# A minibinder against an ESAT-6-like protein from Segniliparus

The target was an ESAT-6-like protein from Segniliparus, and the starting design was a 90-residue minibinder.

Target sequence: MGDSLGVEPAEMRSVQQLIGGVAEEMRSEFGKLARRGDELAEGWAGTSASKFRPPWEEWKEGCETVIAALEGESGLLGESADEYDQQEGENSQSLARVEPRFNF

Starting binder: MDSELFKKLAKGYMPLFKAAKDIESPEELMEILKGALEIMGRFPPPNGDTEEAIKLFKELLKKIKEEGVPNSEVVEEAVEEIIKKLEKRQ

The two are predicted to dock like this:
């Protein structure tokens, strides 16, 4: 019950489901909010829309980046549980590499 | 979470608040900004540093109040709740 050293596949799947649930909720709320903001911008005339859209698009991009990272972390945990008793961790870097559109 | 991304998102709210002064329906924009902050309040803190997250949200709250945008009270309350939740983790 209180393991001190290793993480078993069942425990990895429990953590994967928890993180995946949080990411799923965030994805749903983000989708609703993104739609509301886009609709607001479409209803504006003139320079007000041009002042709102760039920071709004940037916010949506940043939020998407965070949610995608959580979804990827959940997938990695499930992948590790499926690979029980097997591989070394040498290839874990492939999920951590991010191509920058924004400088991290 | 990446500290630079967190800071960039926090800074990005101020242009959105400033745009509210120029629009016809600031109430809807305030509800959108409230929702955006509620999502951000659920993000992992920058580099796992809860104190840094608290500091950044407090700085944002101060700037929102100083800007004096009409109807920003709903956003201010949301940020205050985020700060309270983070402080409980300490």
């Amino acid at each position: 019950m209180g393991d001190s050293l290793g993480v078993e596949p069942a425990e990895m799947r429990s953590v994967q489901q928890l993180i995946g649930g949080v990411a799923e909720e965030m994805r749903s709320e983000f989708g609703k909010l993104a739609r509301r903001g886009d609709e607001l911008a479409e209803g504006w005339a003139g320079t007000s829309a041009s002042k709102f859209r760039p920071p709004w698009e940037e916010w949506k991009e940043g939020c998407e980046t965070v949610i995608a990272a959580l979804e990827g972390e959940s997938g990695l945990l499930g992948e590790s549980a499926d690979e029980y008793d097997q591989q070394e961790g040498e290839n874990s870097q492939s999920l951590a590499r991010v191509e920058p559109r924004f400088n991290f | 979470m990446d500290s630079e991304l967190f800071k960039k998102l926090a800074k990005g709210y101020m242009p959105l608040f400033k745009a509210a002064k120029d629009i016809e329906s600031p109430e809807e924009l305030m509800e959108i900004l409230k929702g955006a902050l509620e999502i951000m309040g659920r993000f992992p803190p920058p580099n796992g540093d809860t104190e840094e997250a608290i500091k950044l949200f407090k700085e944002l709250l101060k700037k929102i109040k100083e800007e004096g945008v009409p109807n920003s009270e709903v956003v201010e309350e949301a940020v205050e709740e985020i700060i309270k939740k983070l402080e409980k983790r300490q």

The site lay mainly on two helical stretches of the target, V22 to L40 and S48 to L70, with W44 and A45 in the loop between them. The binder faced it with helix 1, helix 2 and nearby loops. All structures and outcomes here were computational predictions, and none was checked by experiment. Each mutant was made from the running best, initially the starting design, and compared with it.

## Helix 1 and the edges of helix 2

In the model, L16→Y, S25→D and G35→Y together rendered the binder far less sticky toward the target. Binder L16 had nestled against target F52, P55 and W56, while G35 only grazed target L33 and S25 had no steady partner. The mutant had no reliable placement, so its contacts could not be read. Either tyrosine may have crowded the interface. The starting design was kept.

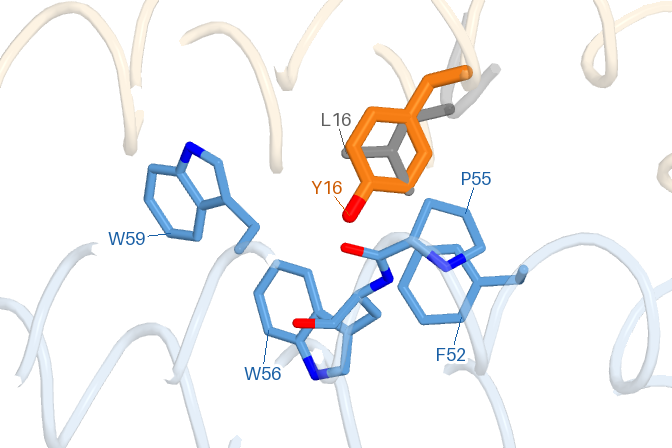
L16→Y near target F52, P55, W56 and W59, with the old side chain in gray, the new one in orange and target residues in blue. Each close-up shows one of several predicted models, with close polar atoms joined by dashes; only those that persist from model to model count as bonds in the text.

Y13→T probably left the binder holding the target about as tightly, according to the prediction. The tyrosine had rested on target W59 and hydrogen-bonded to it, whereas the short threonine hardly reached it. Binder F43 also lost touch with target C63. The tyrosine's contacts thus seemed dispensable, but the substitution offered no gain and was not kept.

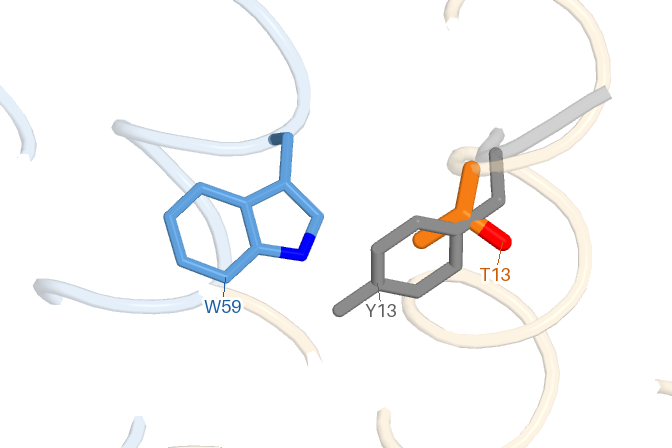
Y13→T beside target W59.

The next mutant carried L9→S, Y13→N and L16→E; its predicted binding was greatly diminished. Binder L9 had covered target W59 and G62, Y13 had met W59, and L16 had lain on the F52, P55 and W56 patch. No dependable pose emerged. Polar and charged groups make poor partners for such a greasy surface, a plausible cause that could not be pinned on one substitution. The mutant was dropped.

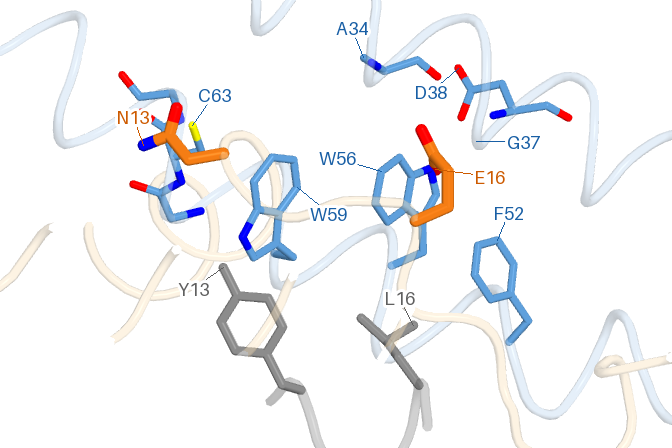
L16→E and Y13→N, laid onto the earlier design's pose, with target residues including F52, W56, W59 and G62.

In the calculation, F43→T made the binder less sticky. From the loop after helix 2, the phenylalanine had spanned target M26, C63 and V66; threonine merely brushed M26 and L70. New contacts elsewhere, including binder L9 with target C63 and binder L16 with target W59, did not compensate. This hydrophobic patch appeared to need more cover than threonine could give, and F43 stayed.

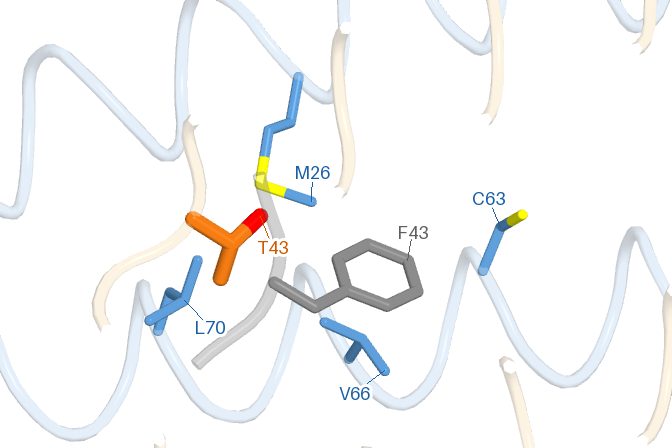
F43→T among target M26, C63, V66 and L70.

L5→M, Y13→R and L16→I were predicted to leave the binder attached far less tightly. Binder L5 had leaned on target T65 and V66, with Y13 and L16 farther along the same helix, but the mutant could not be placed with confidence. Arginine brought a charge near target W59, and isoleucine branches closer to the backbone than leucine, so either might have spoiled the fit. None of the substitutions was kept.

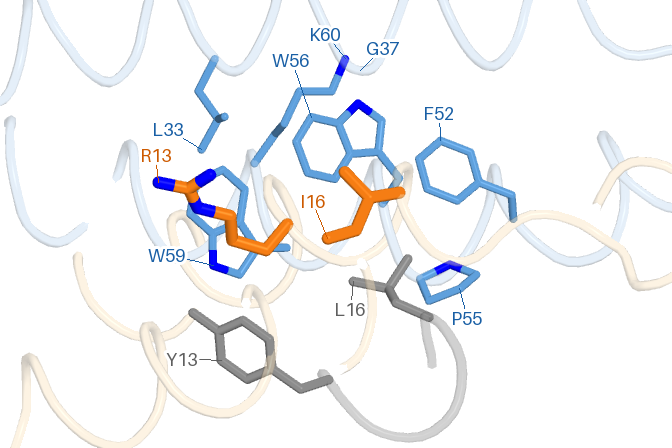
L16→I and Y13→R, laid onto the earlier design's pose, with target residues including F52, P55, W56 and W59.

## Around target F52, W56 and W59

Another mutant combined D2→H, P15→R and A36→M; its predicted binding was enhanced. In helix 2, A36 had reached only target W59, while methionine extended to L33 and W56 as well. In helix 1, R15 kept proline's contact with target P55 and added a salt bridge to E58. Position 2 had no steady partner before or after. Binder Y13 let go of target W59, and A19 of target F52.

Fuller hydrophobic packing and the new charge pair were both plausible contributors, though this mutant could not separate them. It became the running best, with all three substitutions carried forward.

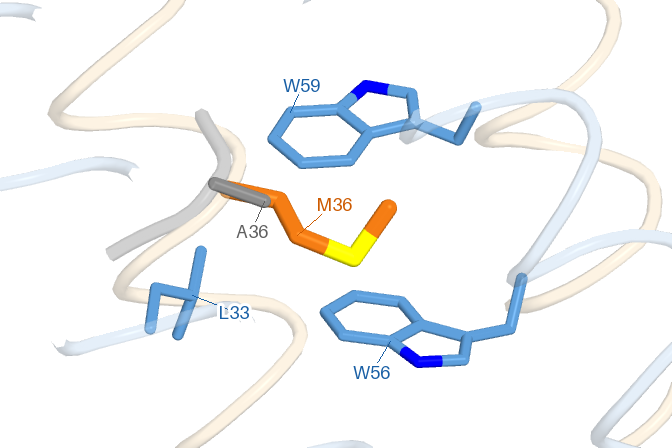
A36→M beside target L33, W56 and W59.

In the model, A19→L rendered the binder stickier. Alanine, in helix 1, had scarcely reached target K51, but leucine lay against both K51 and F52. Nearby, binder E24 gained contact with target A45 and binder S25 hydrogen-bonded to target W44, although binder D22 lost its salt bridge to K51. The larger nonpolar side chain probably filled space beside the aromatic ring and the lysine's hydrocarbon stem. This mutant became the running best.

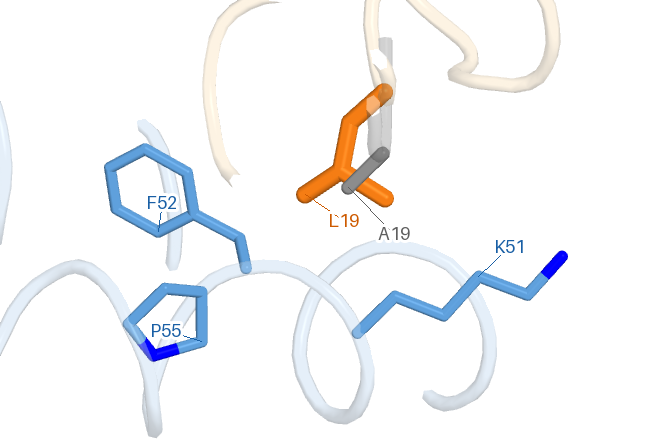
A19→L beside target K51, F52 and P55.

## Helix 2 and its flanking loops

By prediction, I23→L, I39→Y and F43→W left the binder holding on far less tightly. Binder I39 had met target E29, F30 and L33; tyrosine added M26, W59 and C63, with a hydrogen bond to the M26 backbone. However, W43 lost target V66, L23 kept target W44 but lost S48, and binder E24 came away from W44 and A45. The larger rings may have shifted the binder at the loop's expense. The running best was unchanged.

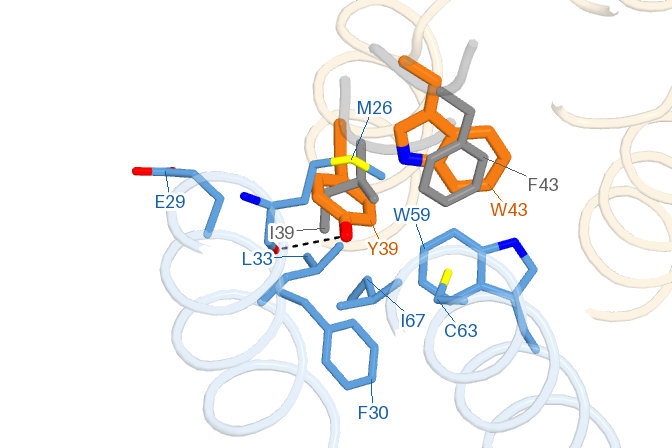
I39→Y and F43→W with target M26, E29, F30, L33, W59, C63 and I67.

With L29→V, predicted binding was roughly preserved. The leucine in helix 2 had touched target F52, and valine touched W44 instead. Binder I23 picked up F52 while L19 lost it. This corner seemed able to redistribute its hydrophobic contacts at little cost, and L29 was retained.

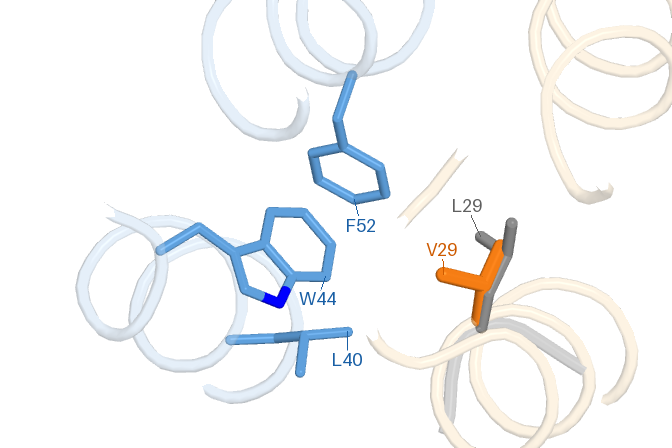
L29→V near target L40, W44 and F52.

In the calculation, M36→L made the binder less sticky. Leucine met the same target residues, L33, W56 and W59, and binder L9 and L16 even gained interactions with W59, so the contacts did not explain the decline. Methionine's longer, unbranched chain may simply have fitted between the tryptophans better. M36 stayed.

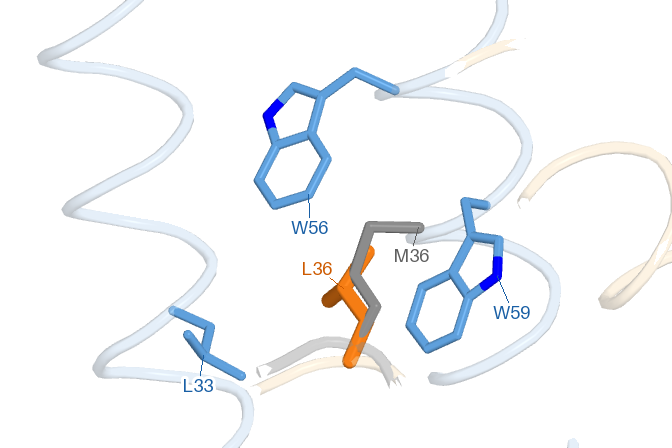
M36→L beside target L33, W56 and W59.

R15→F, I32→Y and R42→M were expected, from the model, to leave the binder bound much less tightly. F15 still touched target P55 but could not pair with E58, and M42 stayed near target E25 and M26 without the salt bridge to E25. Binder I32 had sat against target L33, R36, G37 and W56; tyrosine added L40, F52 and a hydrogen bond to the L33 backbone. Binder E24 lost its hold on target W44 and A45. Lost charge pairs, excess bulk or both could have been responsible, and the mutant was discarded.

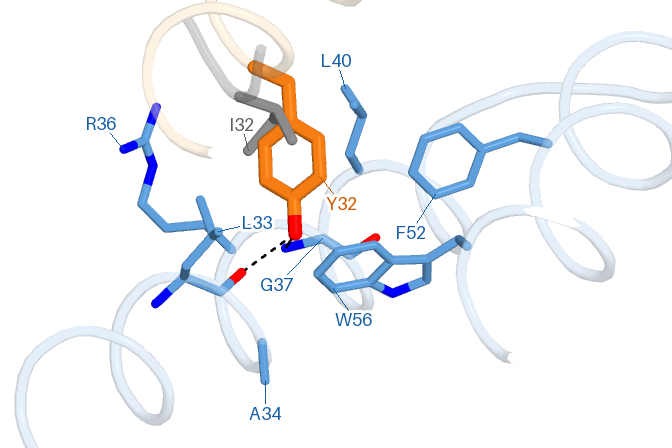
I32→Y among target L33, A34, R36, G37, L40, F52 and W56.

With I23→V, computed binding was about the same. In the loop between the helices, isoleucine had touched target W44 and S48, and valine kept only W44. Binder S25 also stopped resting against W44. A slightly smaller hydrophobic side chain apparently sufficed, but I23 was kept.

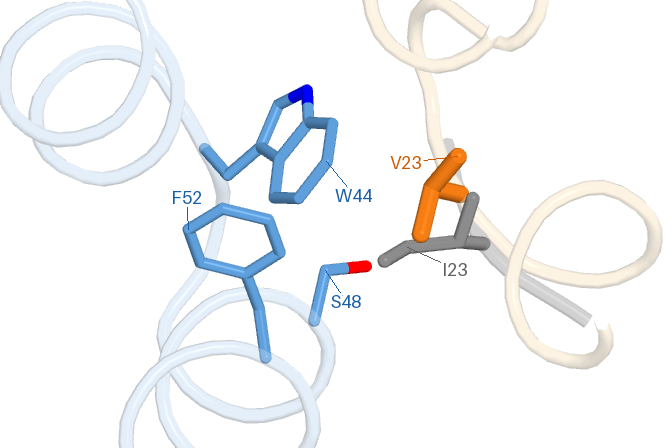
I23→V near target W44, S48 and F52.

## Along the target helix from K51 to V66

In the model, Y13→M, L19→A and F43→H rendered the binder far less sticky. Position 13 only skimmed target W59 either way. Alanine gave up target F52 and hardly reached K51, undoing the earlier helpful substitution. H43 kept target M26 but left C63 and V66 for V22, E25 and a hydrogen bond to E29. Uncovering two hydrophobic patches was a likely cause, and the mutant was not kept.

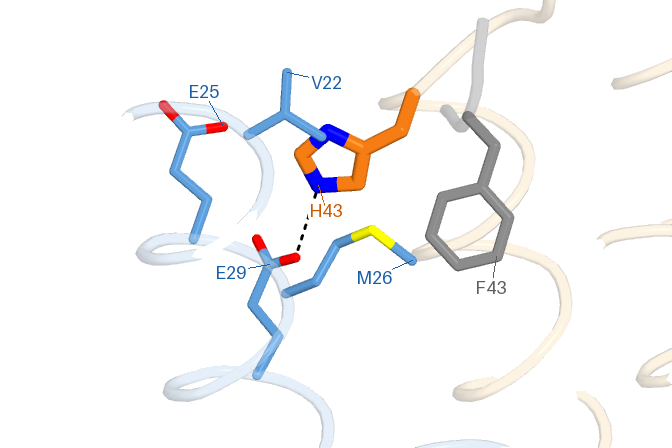
F43→H with target V22, E25, M26 and E29, the old binder laid onto the new pose.

L16→R alone was predicted to leave the binder gripping far less tightly. Leucine's fit against target F52, P55 and W56 gave way to a complex with no trustworthy pose. A long, charged side chain probably could not be accommodated there. Tyrosine, glutamate and isoleucine had also appeared in mutants without a reliable pose, suggesting a need for both nonpolar character and leucine's shape, though only arginine was tested alone. L16 stayed.

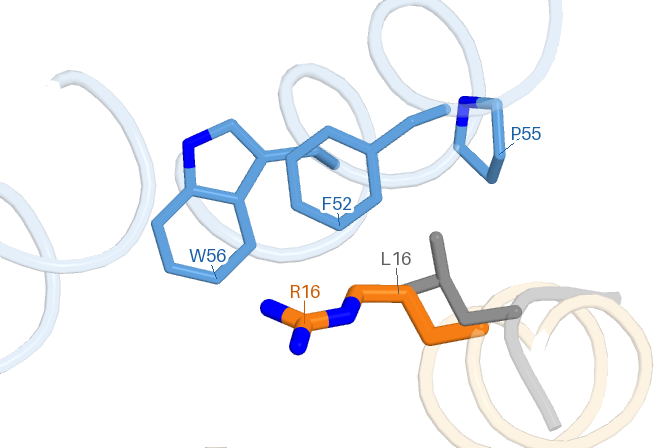
L16→R beside target F52, P55 and W56.

A further mutant carried L5→F, R15→P and M40→L; its predicted binding was diminished. F5 met target T65 and V66 just as leucine had. Proline lost the salt bridge to target E58 and only grazed P55. In helix 2, binder M40 had rested on target W59, which leucine scarcely reached. Either loss could have mattered, and the running best stood.

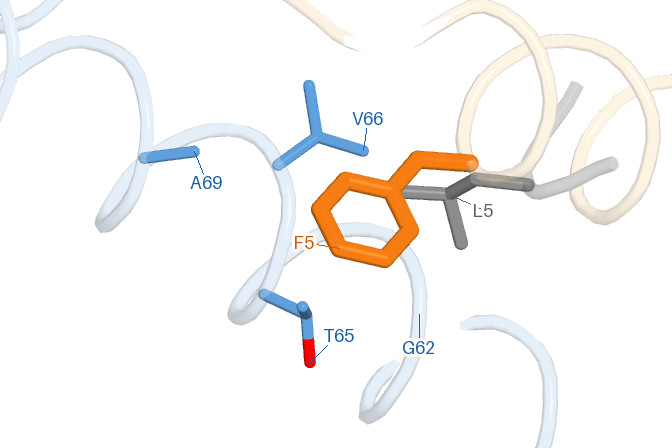
L5→F near target G62, T65, V66 and A69.

In the calculation, M40→Q made the binder less sticky. Glutamine kept contact with target W59 and added a hydrogen bond to it, so no lost contact there explained the result. Removing an amide from water may have cost more than the bond repaid. Together with leucine's poor reach, this suggested that the position suited a long, nonpolar side chain. M40 was retained.

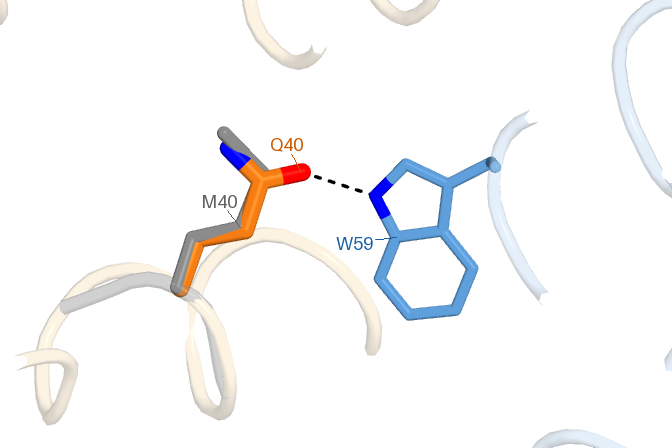
M40→Q beside target W59.

## What the target wants from a binder

The best design overall carried D2→H, P15→R, A19→L and A36→M. It was predicted to bind better than the starting design, with a confidently modelled interface.

Final binder: MHSELFKKLAKGYMRLFKLAKDIESPEELMEILKGMLEIMGRFPPPNGDTEEAIKLFKELLKKIKEEGVPNSEVVEEAVEEIIKKLEKRQ

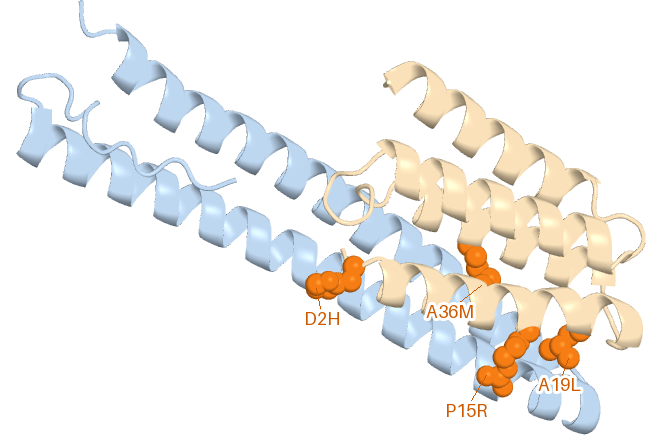
The final complex, with the target in pale blue, the binder in pale orange and side chains that differ from the start as orange spheres.

The predictions favored well-fitted hydrophobic cover over the target's aromatic residues: leucine at binder position 16 against F52, P55 and W56, leucine at 19 against K51 and F52, methionine at 36 against L33, W56 and W59, and methionine at 40 against W59. Phenylalanine at binder position 43 suited the target's M26, C63 and V66 patch. Binder L5, L9, I32 and I39 extended this surface, though they were never changed alone.

At the rim, the favored design paired binder R15 and R42 with target E58 and E25, and set binder E24 and S25 against the target loop at W44 and A45; their separate contributions were not isolated. Binder position 13 tolerated threonine, and 23 and 29 each tolerated valine.

The predictions argued against arginine at binder position 16, alanine at 19, leucine at 36, glutamine at 40 and threonine at 43. More tentatively, they disfavored combinations that put bulky aromatics along helix 2. Extra contacts or hydrogen bonds did not by themselves improve predicted binding; the size, shape and polarity of each side chain appeared to matter more.